The target was the Clp R domain of the ATP-dependent Clp protease ATP-binding subunit ClpA homolog from Trieres chinensis.

Target sequence: FEKFTEGAIKVIMLSQEEARRMGHNFVGTEQLLLGIIGQRHGIGARALKKQKVTLKKARREIELYIGRGTGFVASEIPFTPRAKRVLEMAVHEGKDLGQNFVGTEHILLALISESDGVAMRTLDKLGVNIPKLRNLILMYIEEN

Starting minibinder: SLEYTPKEQAAIERFKKRHPEAAGFLEEFIKEMKKKGNQSSPSELFKMAQRMLAKIEKAAQEAGKKEEKIDEVVYDAIEALVAVLMAVMRAQ

In silico complex, binder last:
Amino acid sequence: FEKFTEGAIKVIMLSQEEARRMGHNFVGTEQLLLGIIGQRHGIGARALKKQKVTLKKARREIELYIGRGTGFVASEIPFTPRAKRVLEMAVHEGKDLGQNFVGTEHILLALISESDGVAMRTLDKLGVNIPKLRNLILMYIEEN
Amino acid sequence: SLEYTPKEQAAIERFKKRHPEAAGFLEEFIKEMKKKGNQSSPSELFKMAQRMLAKIEKAAQEAGKKEEKIDEVVYDAIEALVAVLMAVMRAQ
């Protein structure tokens, strides 16, 4: 987490809380997506909002697909292997753009580059155009 | 001593003002960061923030707060805890 921006750290904390809210003992790509949406001031959330993704719609769609957990929730919830891979890929997304940090935008770019899992299913169900989302993210990165 | 940016200071003050019953948890976190911050890795500091968030959320649940109010507590707590965390990381 040393290279994570303030916004990216908030994404990770929010993703833990979203898993806890639904009673799940894992932080998957779907929880990372909810964390990105919940960090409303991040470039990731701005790009998703432009395509009409809201926290309420995303929470509902994810719950419909994976359901709620059993209610037992640890104080520290581990990442799934896919979510760990996305976070590792986010470092490379930043480096490929000449940026020595991990922001919400890099986590979102990594999510769509990994291209599978519940997060991508959720974006598809919400009608998100992935190529357009990627271009919006890159445009917002250029504005900074 | 920890130096906060104006944005960070506002997040800490906002949490204490809006959630006075939970202000003690934030003060406990700040004390812990002052004691352990220079000797802890960023990963360890993050885990400490996560544990404190879990304590704050649990306290709000035990106080019988509605789900929307618990969400407000959690979001405001994240802003405040991360503000402290960023100040600690800069001090390293």

All structures and binding changes described here were predicted by computation, and none was observed experimentally.

## Design 1

The starting binder served as the template for F46D/A49I/V74N. Its F46 lay against target F1, I9, I12 and M13, A49 grazed M13, and V74 touched target E17. In two words, the prediction was much worse. D46 hydrogen-bonded to target Q16 but lost I9 and I12, while I49 met M13 and N74 bonded to E17. Placing a charge on a hydrophobic patch probably outweighed those gains.

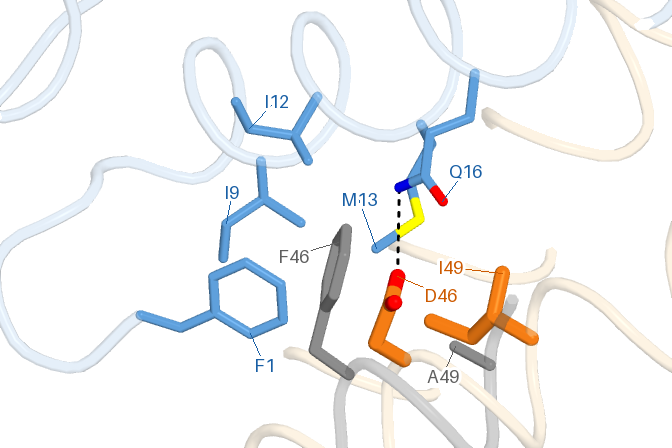
F46D and A49I near target I9, I12, M13 and Q16, with old side chains gray, new ones orange and target residues blue. Only one of the repeated predictions is pictured each time, with dashes for its possible hydrogen bonds; the text goes by what most predictions agree on, which may be fewer bonds.

## Design 2

Before K47Y/E67Y/E79Y, K47 rested on target E76, E67 brushed target R21, and E79 formed a salt bridge with target K10. What the mutations did, basically, was reduce predicted binding. Y47 and Y67 hydrogen-bonded to their partners, but Y79 could only lean on K10. Losing that charge pair may have contributed.

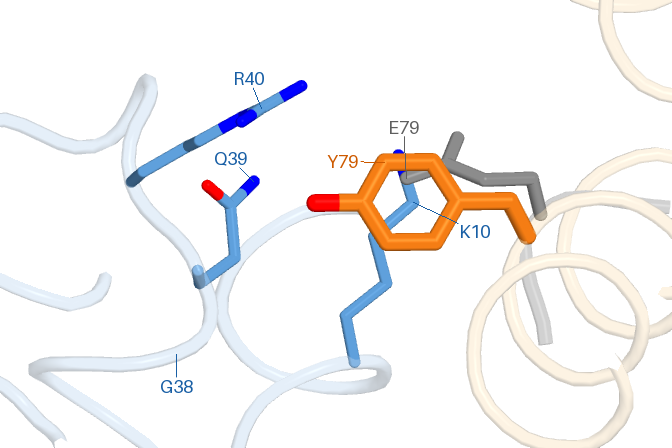
E79Y near target K10, G38, Q39 and R40.

## Design 3

F46D/E57N/I78D replaced F46 on the hydrophobic patch, E57 beside target E17 and R20, and I78 on target K10, M13 and L14. Compared with the template, this binder showed a large loss of predicted affinity. It could not be placed reliably, so its contacts were unknown. Charging two hydrophobic contact residues was a plausible cause.

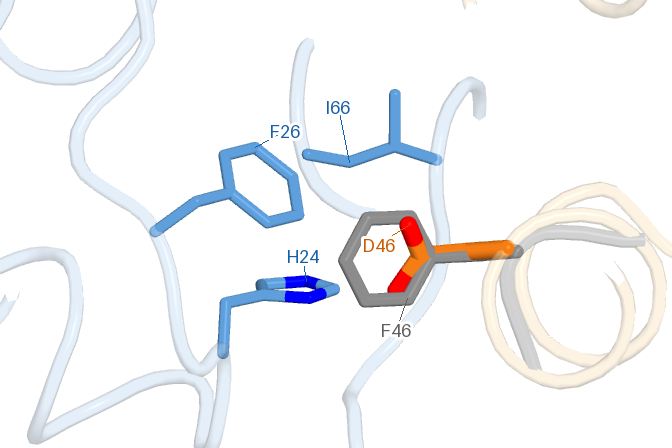
F46D with target H24, F26 and I66, the template overlaid on the new pose.

## Design 4

F46I/A49I/V82K changed F46 and A49, both near target M13, and V82, which touched target E6, I9 and K10. Summed up briefly, modelled binding was far worse. No trustworthy pose emerged, though lysine may have been poorly suited to a spot beside target I9 and the positive K10.

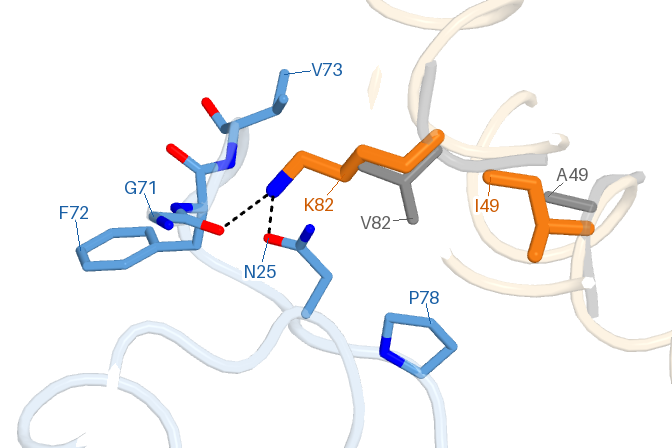
V82K and A49I with target N25, F72, V73 and P78, the template overlaid on the new pose.

## Design 5

Y75D/E79N/V82A removed a ring from target L14 and G38 and shortened two neighbors of target K10. In essence, it weakened predicted binding. D75 made no lasting contact, N79 held K10 by a hydrogen bond instead of a salt bridge, and A82 lost target E6 and I9. Any of these could have mattered.

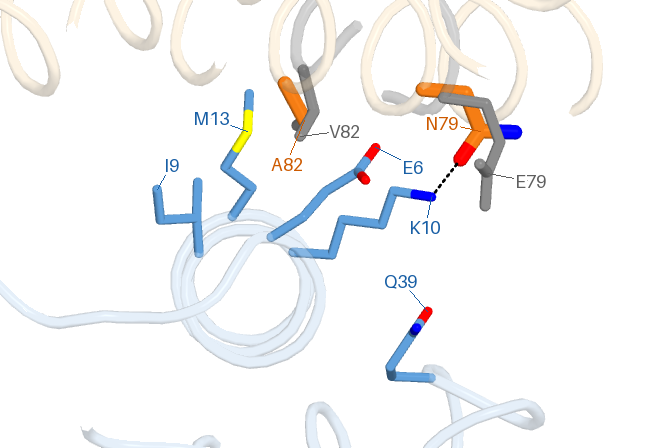
V82A and E79N near target E6, I9, K10 and M13.

## Design 6

In P42Y/E79Y/L81F, the original P42 touched target E2, E79 paired with target K10, and L81 skimmed target M13. Relative to the template, computed affinity fell. Y42 kept E2, F81 found no stable partner, and Y79 reached target Q39 and R40 but lost the salt bridge. Binder R14 and R18 also came near R40, possibly adding repulsion.

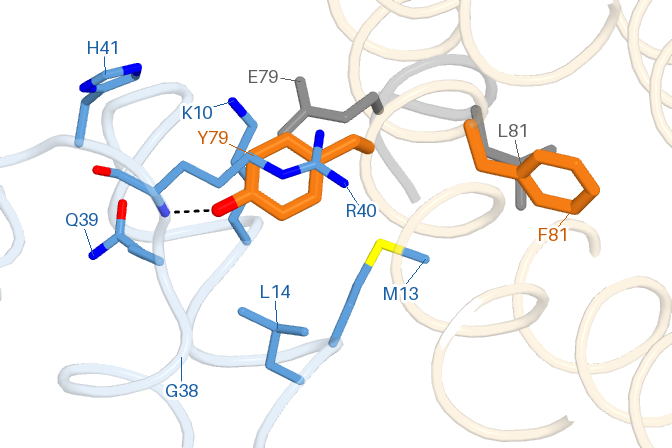
E79Y and L81F near target K10, M13, Q39 and R40.

## Design 7

F46Y/Q50Y/Y75E altered F46 on the hydrophobic patch, Q50 on target Q16, and Y75 on target L14 and G38. The short verdict on predicted binding was much worse. Y50 spread across target I12, M13 and Q16, but Y46 lost I12 and M13, and E75 had no stable contact. The added packing apparently could not offset disruption at two aromatic positions.

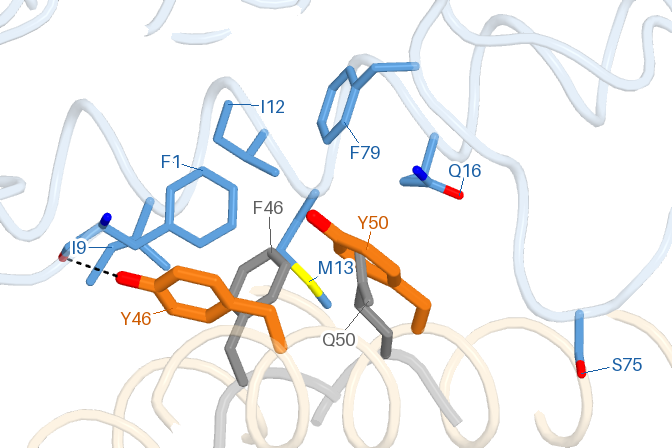
Q50Y and F46Y near target F1, I9, I12, M13 and Q16.

## Design 8

I78V/E79N/V82A trimmed three side chains around target K10. Basically, it left predicted binding about where it was. V78 retained target K10, M13 and L14, while N79 and A82 still met K10. Design 5 shared E79N/V82A, so Y75D became the likelier cause of that earlier loss.

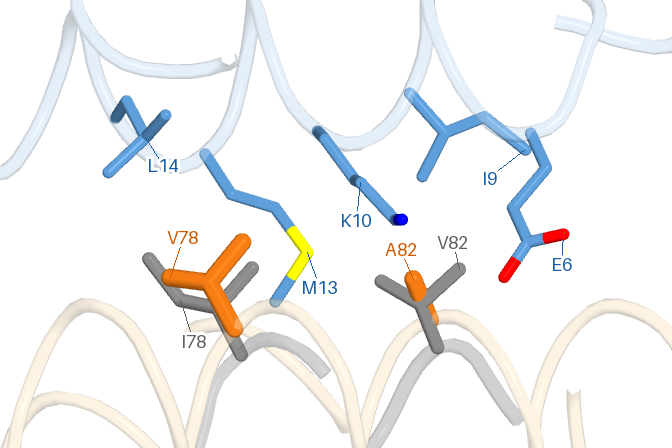
I78V and V82A near target I9, K10, M13 and L14.

## Design 9

R51Y/E57W/E67Y replaced R51 and E57, salt-bridged to target E76 and R20 respectively, and E67 at the edge of target R21. Against the template, modelled affinity showed little change. W57 lay on R20 and R21, while both tyrosines only grazed the target. The new packing may have balanced the lost salt bridges.

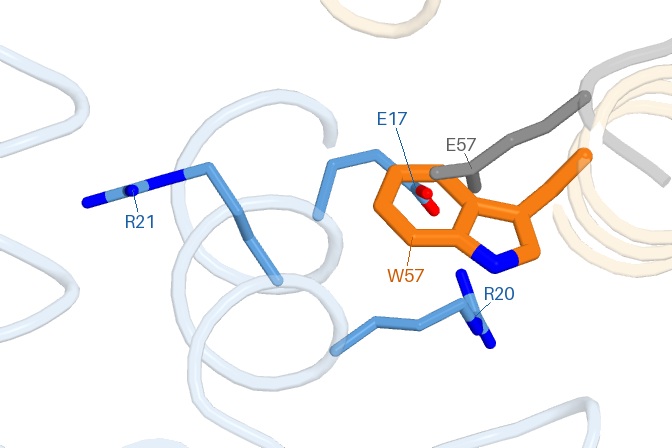
E57W near target E17, R20 and R21.

## Design 10

F46Y/V74K/I78Y changed F46 and I78, which both touched target M13, and V74 on target E17. Put briefly, the prediction was far worse. The pose was too uncertain to interpret, although added bulk and polarity may have disrupted a close hydrophobic fit.

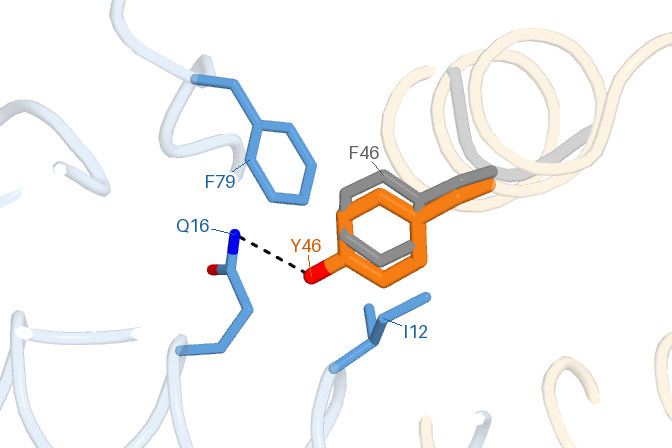
F46Y with target I12, Q16 and F79, the template overlaid on the new pose.

## Design 11

Before D71S/E79W/M86N, D71 paired with target R21 and R59, E79 paired with target K10, and M86 touched target E6. What this set did was sharply reduce predicted binding. W79 covered target K10, L14 and Q39, but S71 lost contact and N86 nearly did. The ring seemingly could not make up for the missing salt bridges.

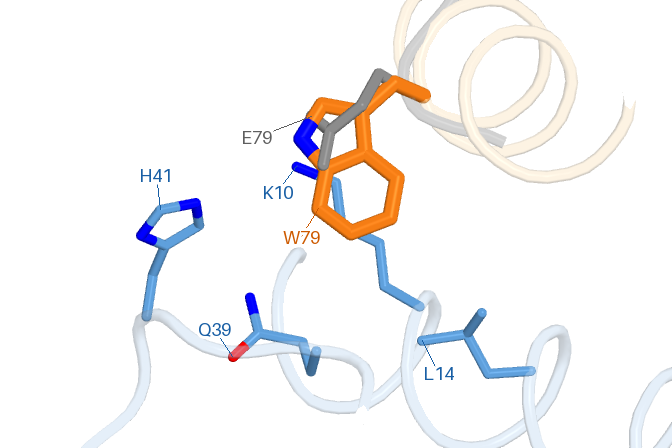
E79W near target K10, L14, Q39 and H41.

## Design 12

E57Y/E79D/L81A changed E57, which paired with target R20 but sat near the like-charged E17, along with E79 on target K10 and L81 at the fringe of target M13. Compared with the template, this binder gained predicted affinity, and it became the new template.

Y57 lay against target R20 and R21, D79 kept the salt bridge, and binder V82 and L85 settled onto M13. Tyrosine plausibly relieved repulsion while offering the arginines a flat surface, though no mutation was tested alone.

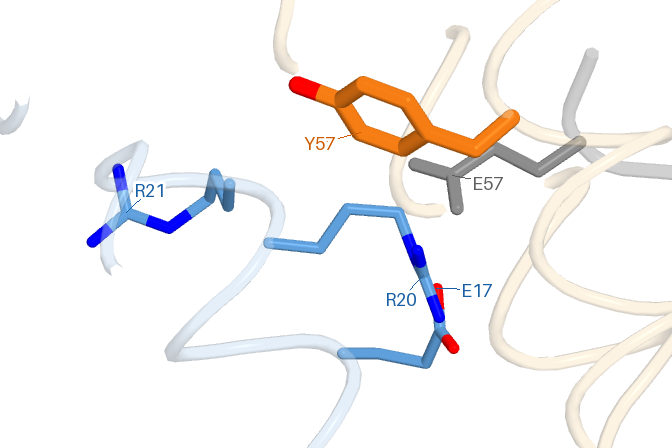
E57Y near target E17, R20 and R21.

## Design 13

E67D shortened a glutamate that, in the new template, formed salt bridges with target R21 and R68. In a phrase, predicted binding was slightly better, and the mutation was carried forward. D67 had no persistent contact, while binder R51 gained packing against target E76. These contacts did not readily explain the gain.

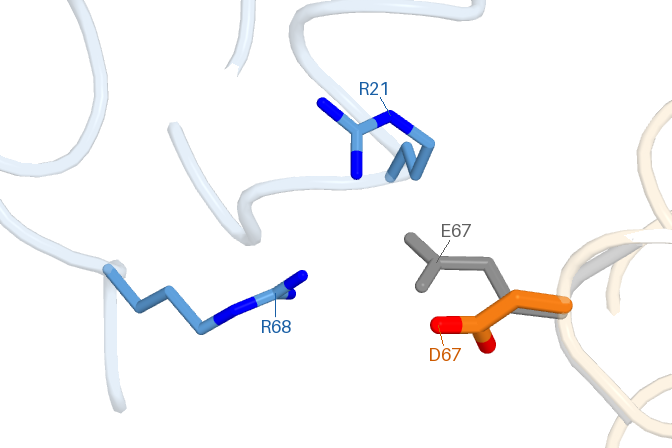
E67D with target R21 and R68.

## Design 14

Y75D alone removed the ring resting on target L14 and G38. Its basic effect was to lower predicted binding. D75 scarcely reached L14, although binder D71 gained a salt bridge with target R21. Lost packing, a negative charge near target E18, or both could have been responsible.

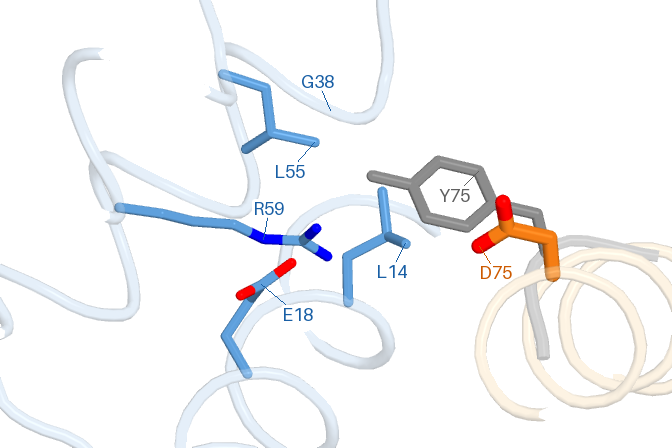
Y75D near target L14, E18, G38 and R59.

## Design 15

S43W/Q50S/Y75N changed S43, which had no regular partner, Q50, hydrogen-bonded to target Q16, and Y75 on target L14 and G38. Next to the template, this binder showed lower computed affinity. W43 reached target F1, F79, K84 and L87, and S50 bonded to target R20. However, N75 lost contact and binder D71 parted from target R59, so the new contacts may have come at the expense of existing ones.

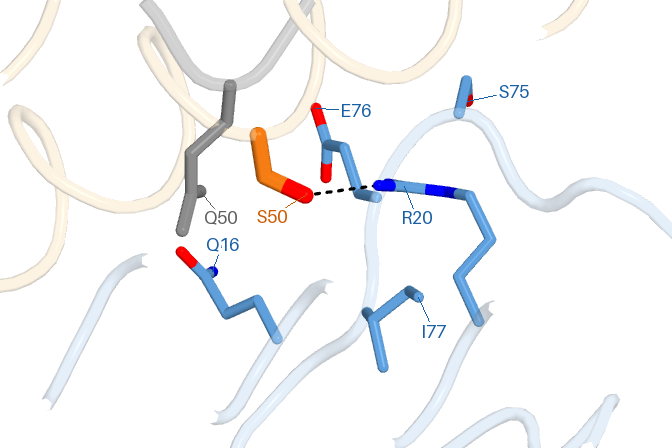
Q50S near target Q16, R20, E76 and I77.

## Design 16

Before S40D/L53F/Y57R, loop residue S40 had no lasting contact, L53 touched target M13 and E17, and Y57 lay on target R20 and R21. In a word, the prediction was neutral. D40 stayed free and F53 kept the same partners. R57 still touched both arginines, and its new salt bridge with E17 perhaps offset repulsion from R20.

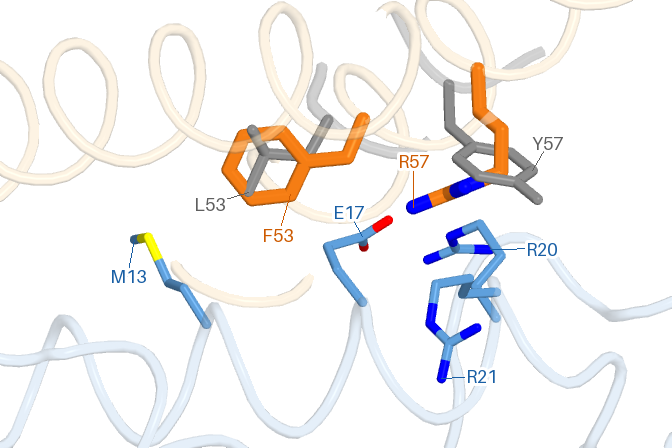
Y57R and L53F near target M13, E17, R20 and R21.

## Design 17

V74M/Y75N/L85T replaced V74 on target E17, Y75 on target L14 and G38, and L85, then only brushing target I9 and M13. Essentially, it left modelled binding unchanged. M74 kept E17, N75 grazed L14, and T85 rested on M13. Either a neutral residue at 75 cost less than an acid, or the other mutations compensated.

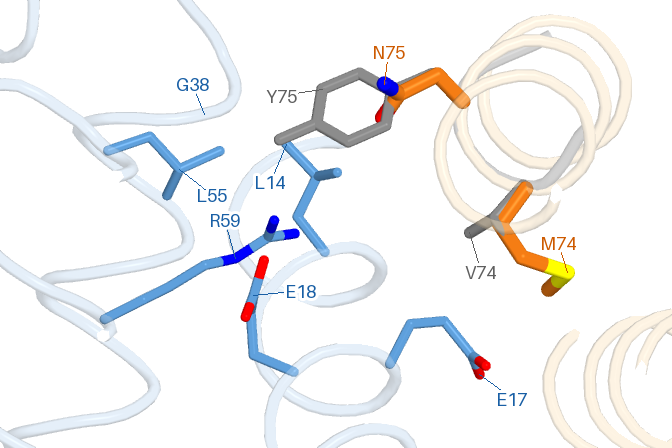
Y75N and V74M near target L14, E17, E18 and G38.

## Design 18

A22Y/P42L/L85T changed A22 and P42, neither in stable contact in this template, and L85 at the edge of target I9 and M13. In comparison with the template, the binder showed a slight gain in predicted affinity and was kept. L42 met target F4 and I9, T85 touched M13, and Y22 stayed off the interface. Leucine may have helped by covering more hydrophobic surface, but its effect was not isolated.

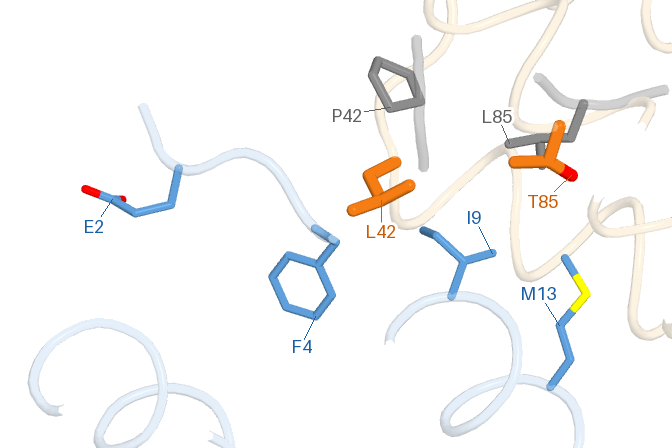
P42L and L85T near target E2, F4, I9 and M13.

## What the predictions favored

Design 18 was the best overall. It carried A22Y/P42L/E57Y/E67D/E79D/L81A/L85T and was predicted to bind far better than the start, with a confidently modelled interface.

Final sequence: SLEYTPKEQAAIERFKKRHPEYAGFLEEFIKEMKKKGNQSSLSELFKMAQRMLAKIYKAAQEAGKKDEKIDEVVYDAIDAAVAVTMAVMRAQ

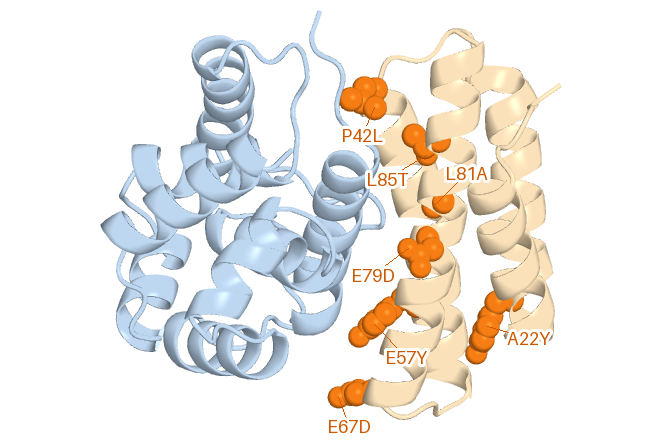
The final complex, with the target pale blue, the binder pale orange and side chains that differ from the start as orange spheres.

The predictions favored a hydrophobic center over target I9, I12, M13 and L14, supplied by binder F46, I78 and V82 and extended toward target F4 by L42. Smaller nonpolar residues were tolerated at 78 and 82. Every design that replaced F46 fared far worse, though each carried other mutations too.

Around that center, they favored acids at binder positions 71 and 79, facing target R59 and K10, and tyrosine at 75 against target L14 and G38. At 57, tyrosine lay well on target R20 and R21, and a design with arginine did about as well. Binder Q50 and R51 held the target loop at I77 and E76.

The clearest thing to avoid was an acid at 75. Combined mutations also argued against charges at 46, 78 or 82 and aromatic rings at 79. Extra contacts often failed to raise predicted affinity when existing packing or salt bridges were lost along the way.